An arginine stands out from the helical surface of ZapA, a cell division protein from Thermotoga, with lysines on one side and aromatic residues on the other. Our binder for this site is an antibody Fv.

Target sequence: MKKKISVRLGKKVYNLVTDEDLEIVNQTIEKIEKDFKRYEEFIDEVGIDNILFVMLANTVLENVKMSERIRNLKKKLSQALREGDQEP

Starting design: VH: QVQLQQSGAELVRPGTSVKISCKASGYTFTSHLMGWVKQRPGHGLEWIGDIDPKSGLANYNEKFKGKATLTADTSSSTAYMQLSSLTSEDSAVYFCATGIGKGAYWGQGTTLTVSS VL: DIQMTQSSSSFSVSLGDRTTITCKASEDVVNIIAWFQQKPGNAPRLLISGGSSRATGVPSRFSGSGSGKDYTLSITSLQTEDVATYYCQQAVQFPLTFGGGTKLEIK

Every structure and effect here is computed, and none has been confirmed by experiment. Numbering runs sequentially along each chain rather than following an antibody scheme. Residues marked heavy or light are the binder's; all others are the target's.

That arginine, Arg38, starts out paired with heavy Asp50 and flanked by heavy Leu33, light Phe94 and light Leu96. The starting design is our first running best.

## Heavy 57 and 59

Q: Consider heavy leucine 57 to phenylalanine with heavy asparagine 59 to glycine. Does this raise, lower or preserve predicted binding?

A: It lowers it sharply. Heavy Leu57 lies against Glu30, Lys31 and Lys34, and heavy Asn59 hydrogen-bonds to Lys34. Glycine has no side chain to make that bond, but the variant cannot be placed reliably, so its contacts are unknown.

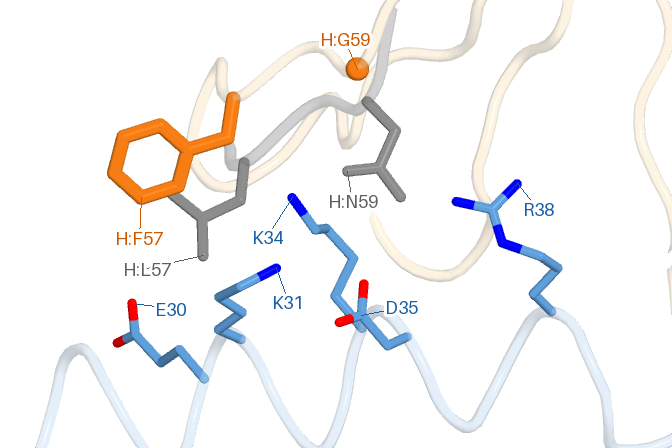
Heavy leucine 57 to phenylalanine and asparagine 59 to glycine near Lys31 and Lys34, with old side chains gray, new ones orange and target residues blue. These views use one predicted model apiece and draw its polar contacts as dashes; the description keeps to bonds found in a majority of the models.

## Heavy 52 and 57

Q: Is changing both heavy aspartate 52 and heavy leucine 57 to tryptophan predicted to outperform the running best?

A: No, performance is on par. Heavy Trp52 gives up a salt bridge to Lys37 but packs against Glu30 and hydrogen-bonds to it. Heavy Trp57 keeps Lys31 and Lys34 while leaving Glu30. Gains and losses seem to cancel, and neither mutation is kept.

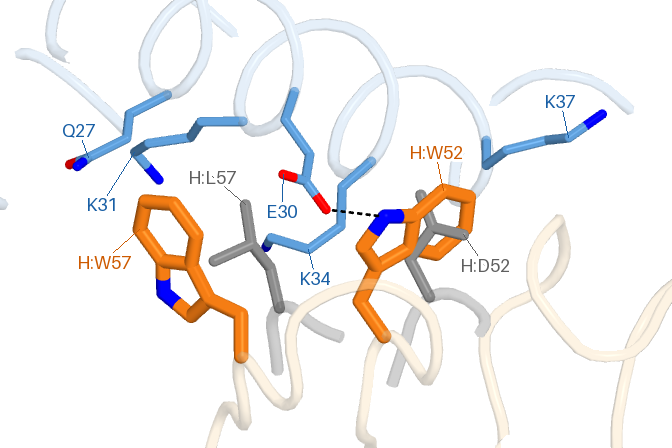
Tryptophan replacing heavy aspartate 52 and leucine 57, beside Glu30, Lys34 and Lys37.

## Heavy 32 and light 91

Q: Does heavy histidine 32 to tyrosine, with light alanine 91 to serine, strengthen modelled binding?

A: No, it gets much weaker, with no dependable pose. Heavy His32 only grazes Lys37, whereas light Ala91 rests on Phe42. A polar hydroxyl may suit that ring poorly, although the tyrosine could also be responsible.

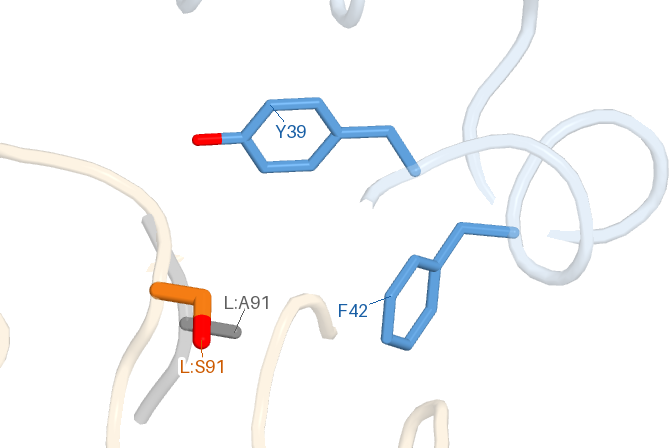
Light alanine 91 to serine, near Tyr39 and Phe42.

## Light 33 and 92

Q: Is the variant with light isoleucine 33 to leucine and light valine 92 to aspartate predicted to be a poorer binder?

A: Yes, far poorer, and its placement is uncertain. Light Ile33 hardly reaches Phe42, but light Val92 packs against Val54 while its backbone bonds to Asn58. Stripping water from a carboxylate beside a hydrophobic residue is a plausible cost.

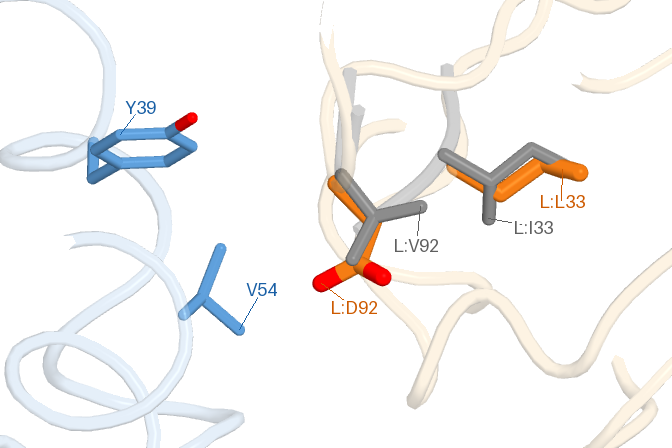
Light valine 92 to aspartate and isoleucine 33 to leucine, overlaid on the earlier pose near Tyr39 and Val54.

## Light 50, 52 and 53

Q: Any predicted penalty from light glycine 50 to phenylalanine, with light serines 52 and 53 to threonine?

A: Yes, a large one, and no reliable pose emerges. Both serines hydrogen-bond to Glu45, and light Gly50 sits just off Phe42 and Glu45. Threonine retains the hydroxyl, but a ring and added methyl groups may crowd this loop.

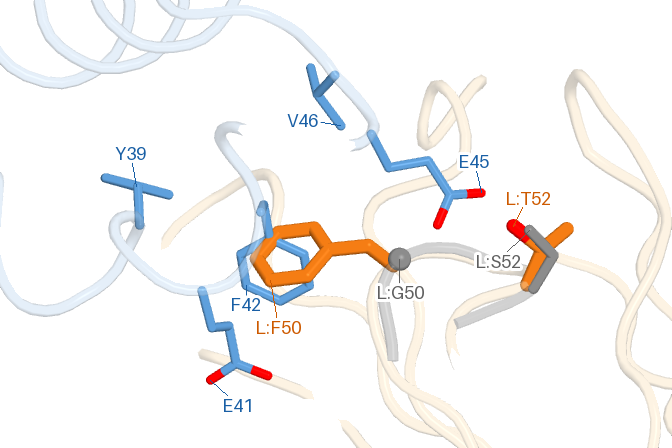
Light glycine 50 to phenylalanine and serine 52 to threonine, overlaid on the earlier pose by Phe42 and Glu45.

## Heavy 33 and 58

Q: Consider heavy leucine 33 to glutamine with heavy alanine 58 to leucine. What happens to predicted binding?

A: It falls steeply, leaving the pose unresolved. Heavy Ala58 merely brushes Lys34, while heavy Leu33 packs against Lys37 and Arg38. Those charged residues have long hydrocarbon stems, which probably favor leucine over an amide.

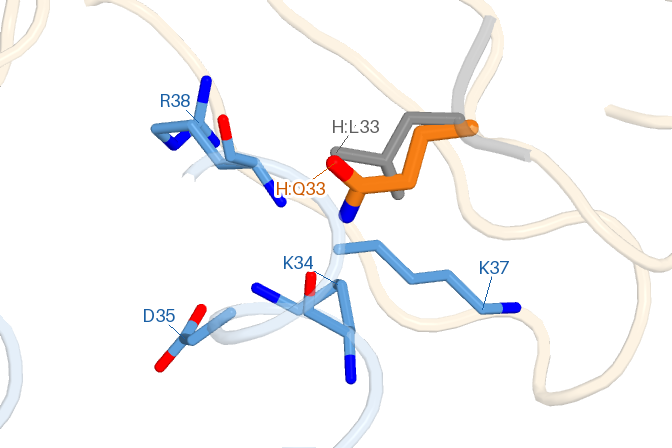
Heavy leucine 33 to glutamine, overlaid on the earlier pose near Lys37 and Arg38.

## Heavy 33 and 59, light 32

Q: Do heavy leucine 33 to asparagine, heavy asparagine 59 to leucine and light isoleucine 32 to methionine together outperform the running best?

A: No, they are predicted to underperform badly, without a trustworthy pose. Heavy 33 again turns polar, and heavy 59 can no longer bond to Lys34. Methionine also replaces the isoleucine nestled among Tyr39, Phe42, Val46 and Val54. We cannot apportion the blame.

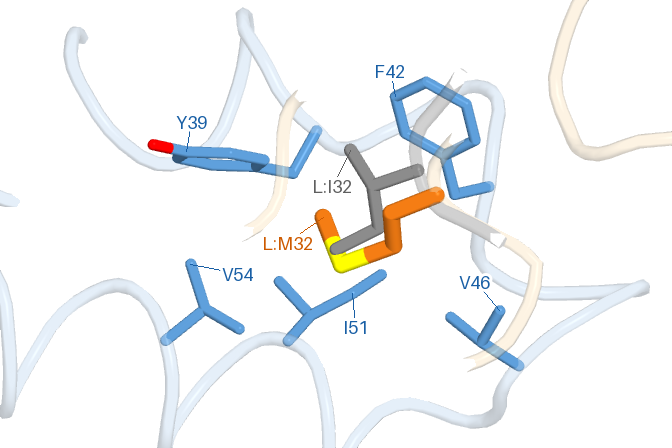
Light isoleucine 32 to methionine, among Tyr39, Phe42, Val46 and Val54.

## Heavy 52 and 57, light 52

Q: Do heavy aspartate 52 to threonine, heavy leucine 57 to arginine and light serine 52 to lysine strengthen computed binding?

A: No, it becomes far weaker, and no convincing complex forms. The acid paired with Lys37 disappears, and a positive charge arrives where heavy Leu57 meets Lys31 and Lys34. Repulsion may outweigh anything the new lysine offers Glu45.

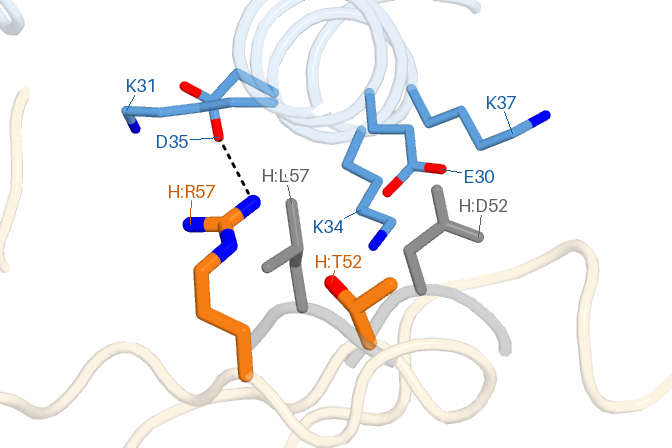
Heavy leucine 57 to arginine and aspartate 52 to threonine, near Lys31, Lys34 and Lys37.

## Heavy 57 and light 91

Q: Does heavy leucine 57 to valine, with light alanine 91 to serine, make a poorer binder in the prediction?

A: Yes, much poorer, with no settled pose. Valine has less reach toward Glu30, Lys31 and Lys34, and serine again replaces the alanine on Phe42. Suspicion of that serine grows, though it is not tested alone.

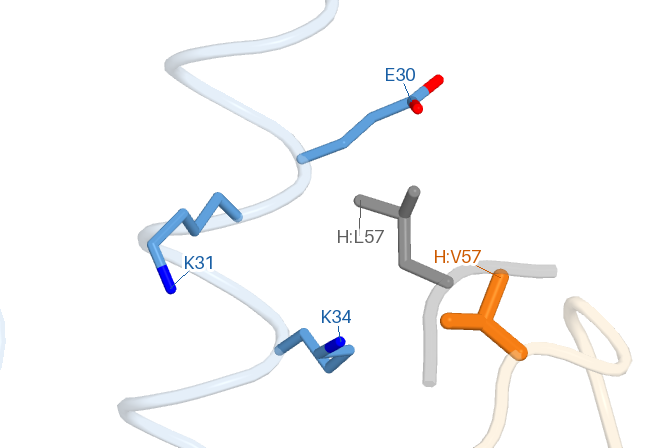
Heavy leucine 57 to valine, by Glu30, Lys31 and Lys34.

## Light 32 and 52

Q: Any modelled penalty from light isoleucine 32 to phenylalanine with light serine 52 to asparagine?

A: Yes, a clear one. Light Phe32 keeps the isoleucine's hydrophobic neighbors and adds Ile51, but light Asn52 loses the serine's hydrogen bonds to Glu45. Extra contact evidently does not guarantee a better design, so we still hold the starting sequence.

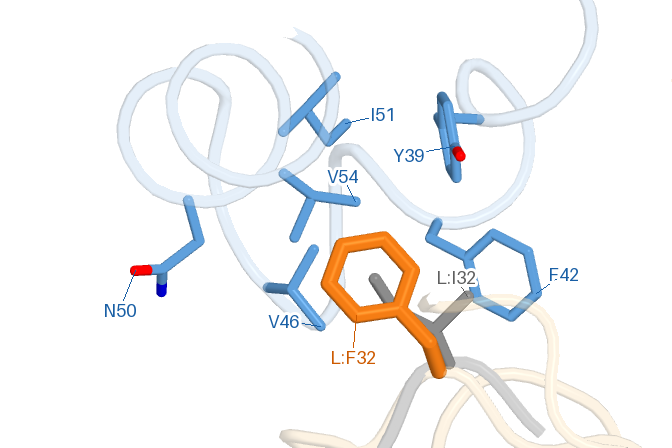
Light isoleucine 32 to phenylalanine, amid Tyr39, Phe42, Ile51 and Val54.

## Light 91 and 94

Q: Consider light alanine 91 to isoleucine with light phenylalanine 94 to leucine. Does predicted binding rise, fall or hold?

A: It rises. Light Ile91 reaches Arg38 as well as Phe42, and light Leu94 stays against Arg38. Heavy Asn59 gains a hydrogen bond to that arginine, though light Ile32 slips off Val46 and Val54. A snugger hydrophobic fit around Arg38 may explain the gain. Both mutations enter the running best.

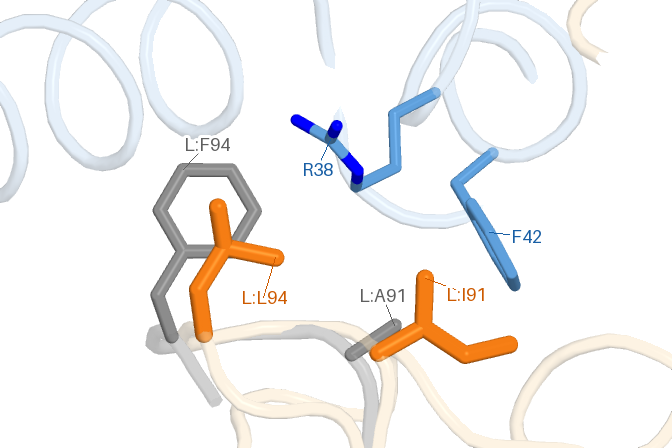
Light alanine 91 to isoleucine and phenylalanine 94 to leucine, with Arg38 and Phe42.

## Heavy 52 and light 94

Q: Is heavy aspartate 52 to leucine, with light leucine 94 to phenylalanine, predicted to beat the running best?

A: No, it falls far short. Light Phe94 keeps Arg38 and adds Asn58, but heavy Leu52 touches only Lys34. The salt bridge to Lys37 goes, as does heavy Thr30's backbone bond to it. The earlier tryptophan variant tolerates similar losses, perhaps because its ring still covers Lys37 and bonds to Glu30.

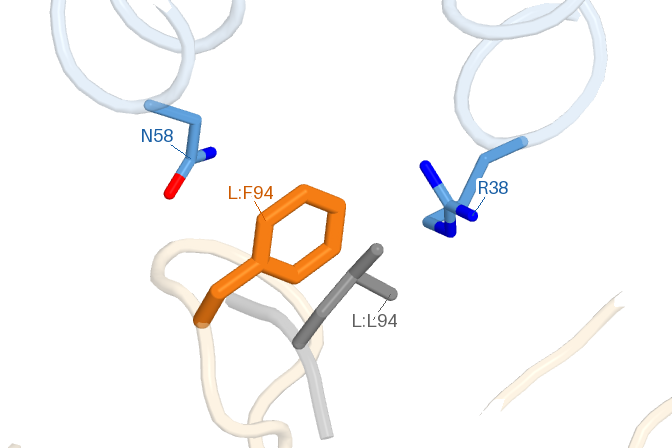
Light leucine 94 to phenylalanine, beside Arg38 and Asn58.

## Heavy 99 and light 30

Q: Does heavy glycine 99 to asparagine, with light valine 30 to methionine, strengthen predicted binding?

A: Yes, it does. Heavy Asn99 hydrogen-bonds to Glu41, where glycine makes no lasting contact. Light Val30 only skims Val46, while the longer methionine reaches Asn50 and Val54. Either new contact could be helping, and both mutations are carried forward.

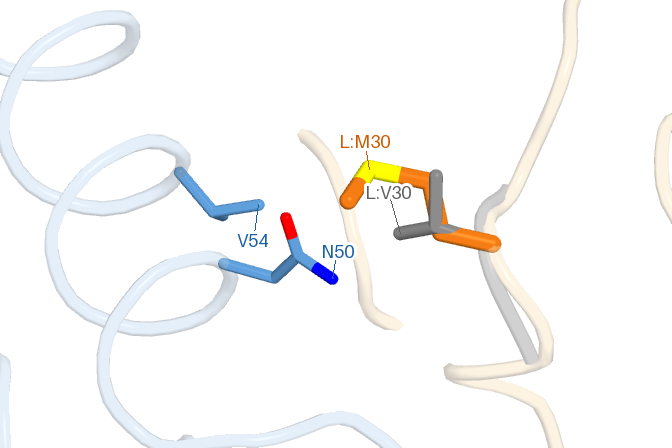
Light valine 30 to methionine, with Asn50 and Val54.

## Light 50 and 51

Q: Does changing light glycines 50 and 51 to alanine give a poorer binder?

A: No, the prediction is an equivalent one. Light Ala50 settles against Phe42 and Glu45, but light Ala51 loses the backbone bond to Glu45 that glycine makes in the running best. The trade looks even, and the glycines stay.

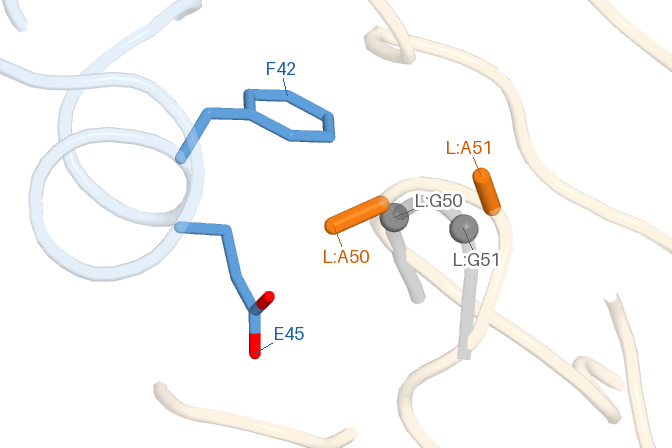
Light glycines 50 and 51 to alanine, next to Phe42 and Glu45.

## Heavy 32 and 99, light 91

Q: Any predicted penalty from heavy histidine 32 to tyrosine, heavy asparagine 99 to aspartate and light isoleucine 91 to serine?

A: Yes, a severe one, and the pose becomes unreliable. Aspartate puts a negative charge where asparagine bonds to the acidic Glu41, and serine removes the bulk against Arg38 and Phe42. Both are plausible causes, and the tyrosine near Lys37 is not cleared either.

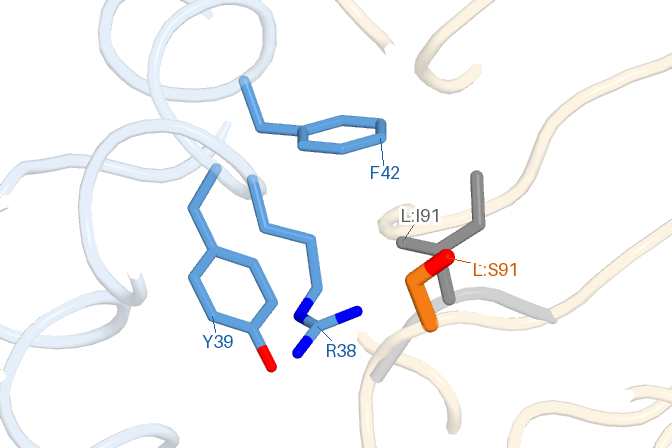
Light isoleucine 91 to serine, near Arg38, Tyr39 and Phe42.

## Heavy 58 and 59, light 93

Q: Consider heavy alanine 58 to threonine, heavy asparagine 59 to aspartate and light glutamine 93 to glycine. Which way does modelled binding move?

A: Upward. Heavy Asp59 turns hydrogen bonds with Lys34 and Arg38 into salt bridges, and heavy Asp50 now pairs with Lys34 too. That attraction seems to outweigh the nearby acids Asp35 and Glu62. The other mutated positions remain marginal contacts, but all three changes join the running best.

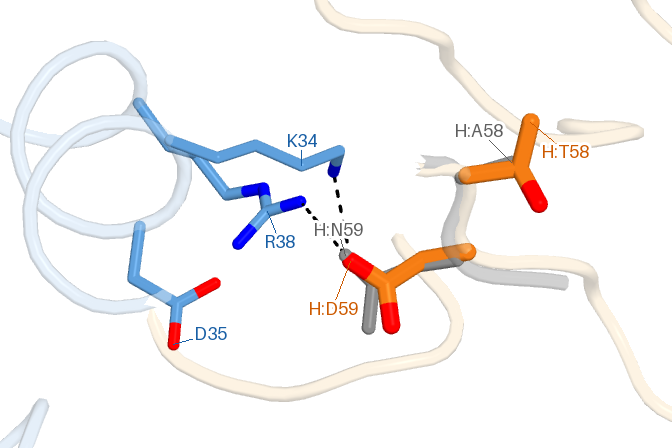
Heavy asparagine 59 to aspartate and alanine 58 to threonine, with Lys34, Asp35 and Arg38.

## Light 33, 92 and 94

Q: Do light isoleucine 33 to leucine, light valine 92 to alanine and light leucine 94 to isoleucine outperform the running best?

A: No, predicted performance is level, so none is kept. Light Leu33 remains peripheral, and light Ile94 still meets Arg38. Light Ala92 retains backbone bonds to Tyr39 and Asn58 but releases Val54, which light Ile32 picks up. This tolerance points to aspartate as the likelier problem in the earlier light 33 and 92 variant.

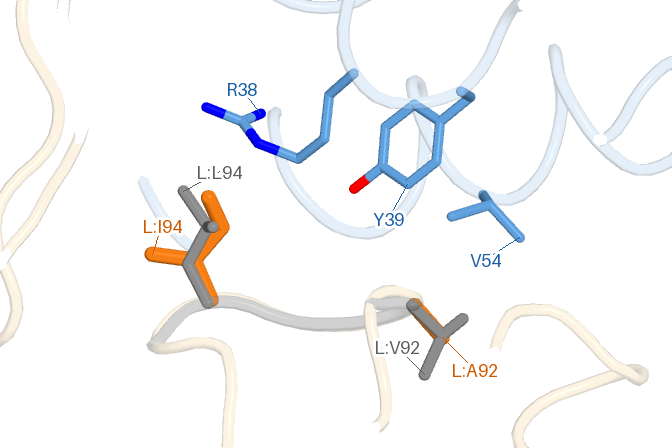
Light valine 92 to alanine and leucine 94 to isoleucine, near Arg38, Tyr39 and Val54.

## Heavy 57 and 59

Q: Does heavy leucine 57 to valine, with heavy aspartate 59 to asparagine, strengthen predicted binding?

A: No, it gets weaker. Heavy Val57 loses Lys31, the salt bridges from heavy 59 revert to hydrogen bonds, and heavy Lys54 parts from Glu33. This fits a preference for acid at heavy 59, although the valine may share the cost.

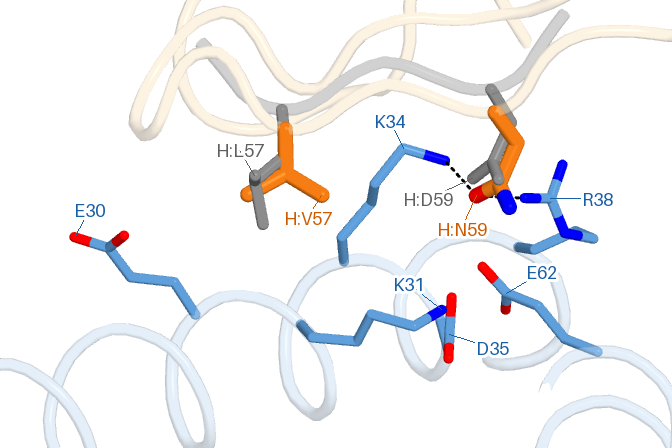
Heavy aspartate 59 to asparagine and leucine 57 to valine, near Lys31, Lys34 and Arg38.

## What this target wants

The best design overall combines heavy Thr58, Asp59 and Asn99 with light Met30, Ile91, Gly93 and Leu94. It has a confidently modelled interface and is predicted to bind far better than the start.

Final design: VH: QVQLQQSGAELVRPGTSVKISCKASGYTFTSHLMGWVKQRPGHGLEWIGDIDPKSGLTDYNEKFKGKATLTADTSSSTAYMQLSSLTSEDSAVYFCATNIGKGAYWGQGTTLTVSS VL: DIQMTQSSSSFSVSLGDRTTITCKASEDVMNIIAWFQQKPGNAPRLLISGGSSRATGVPSRFSGSGSGKDYTLSITSLQTEDVATYYCQQIVGLPLTFGGGTKLEIK

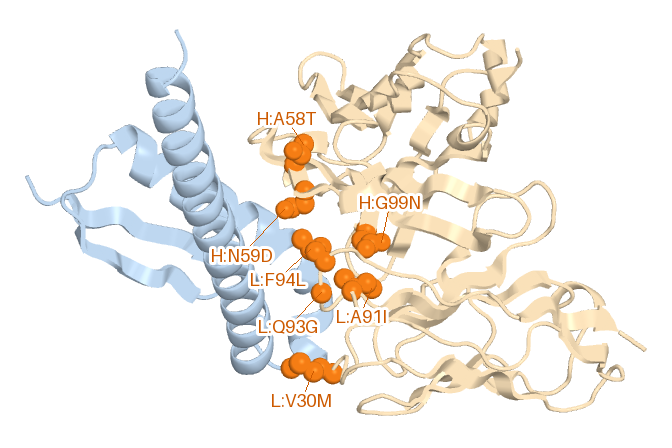
The whole final complex, with the target pale blue, the binder pale orange and side chains that differ from the start as orange spheres.

The predictions favor meeting Lys34, Lys37 and Arg38 in two ways: aspartates at heavy 50, 52 and 59 for their charges, and hydrophobic side chains at heavy 33 and 57 and light 91 and 94 for their stems. Glu41 appears to suit a neutral donor at heavy 99, and Glu45 a compact light-chain loop offering hydrogen bonds. The patch of Tyr39, Phe42, Val46 and Val54 favors aliphatic packing from light 30, 32 and 91, with the backbone of light 92 bonding to Tyr39 and Asn58.

Because mutations come in groups, the cautions are inferences. The predictions discourage polar residues at heavy 33 and light 91, acids at heavy 99 and light 92, valine or arginine at heavy 57, a large ring at light 50, and giving up contact with Lys37 at heavy 52.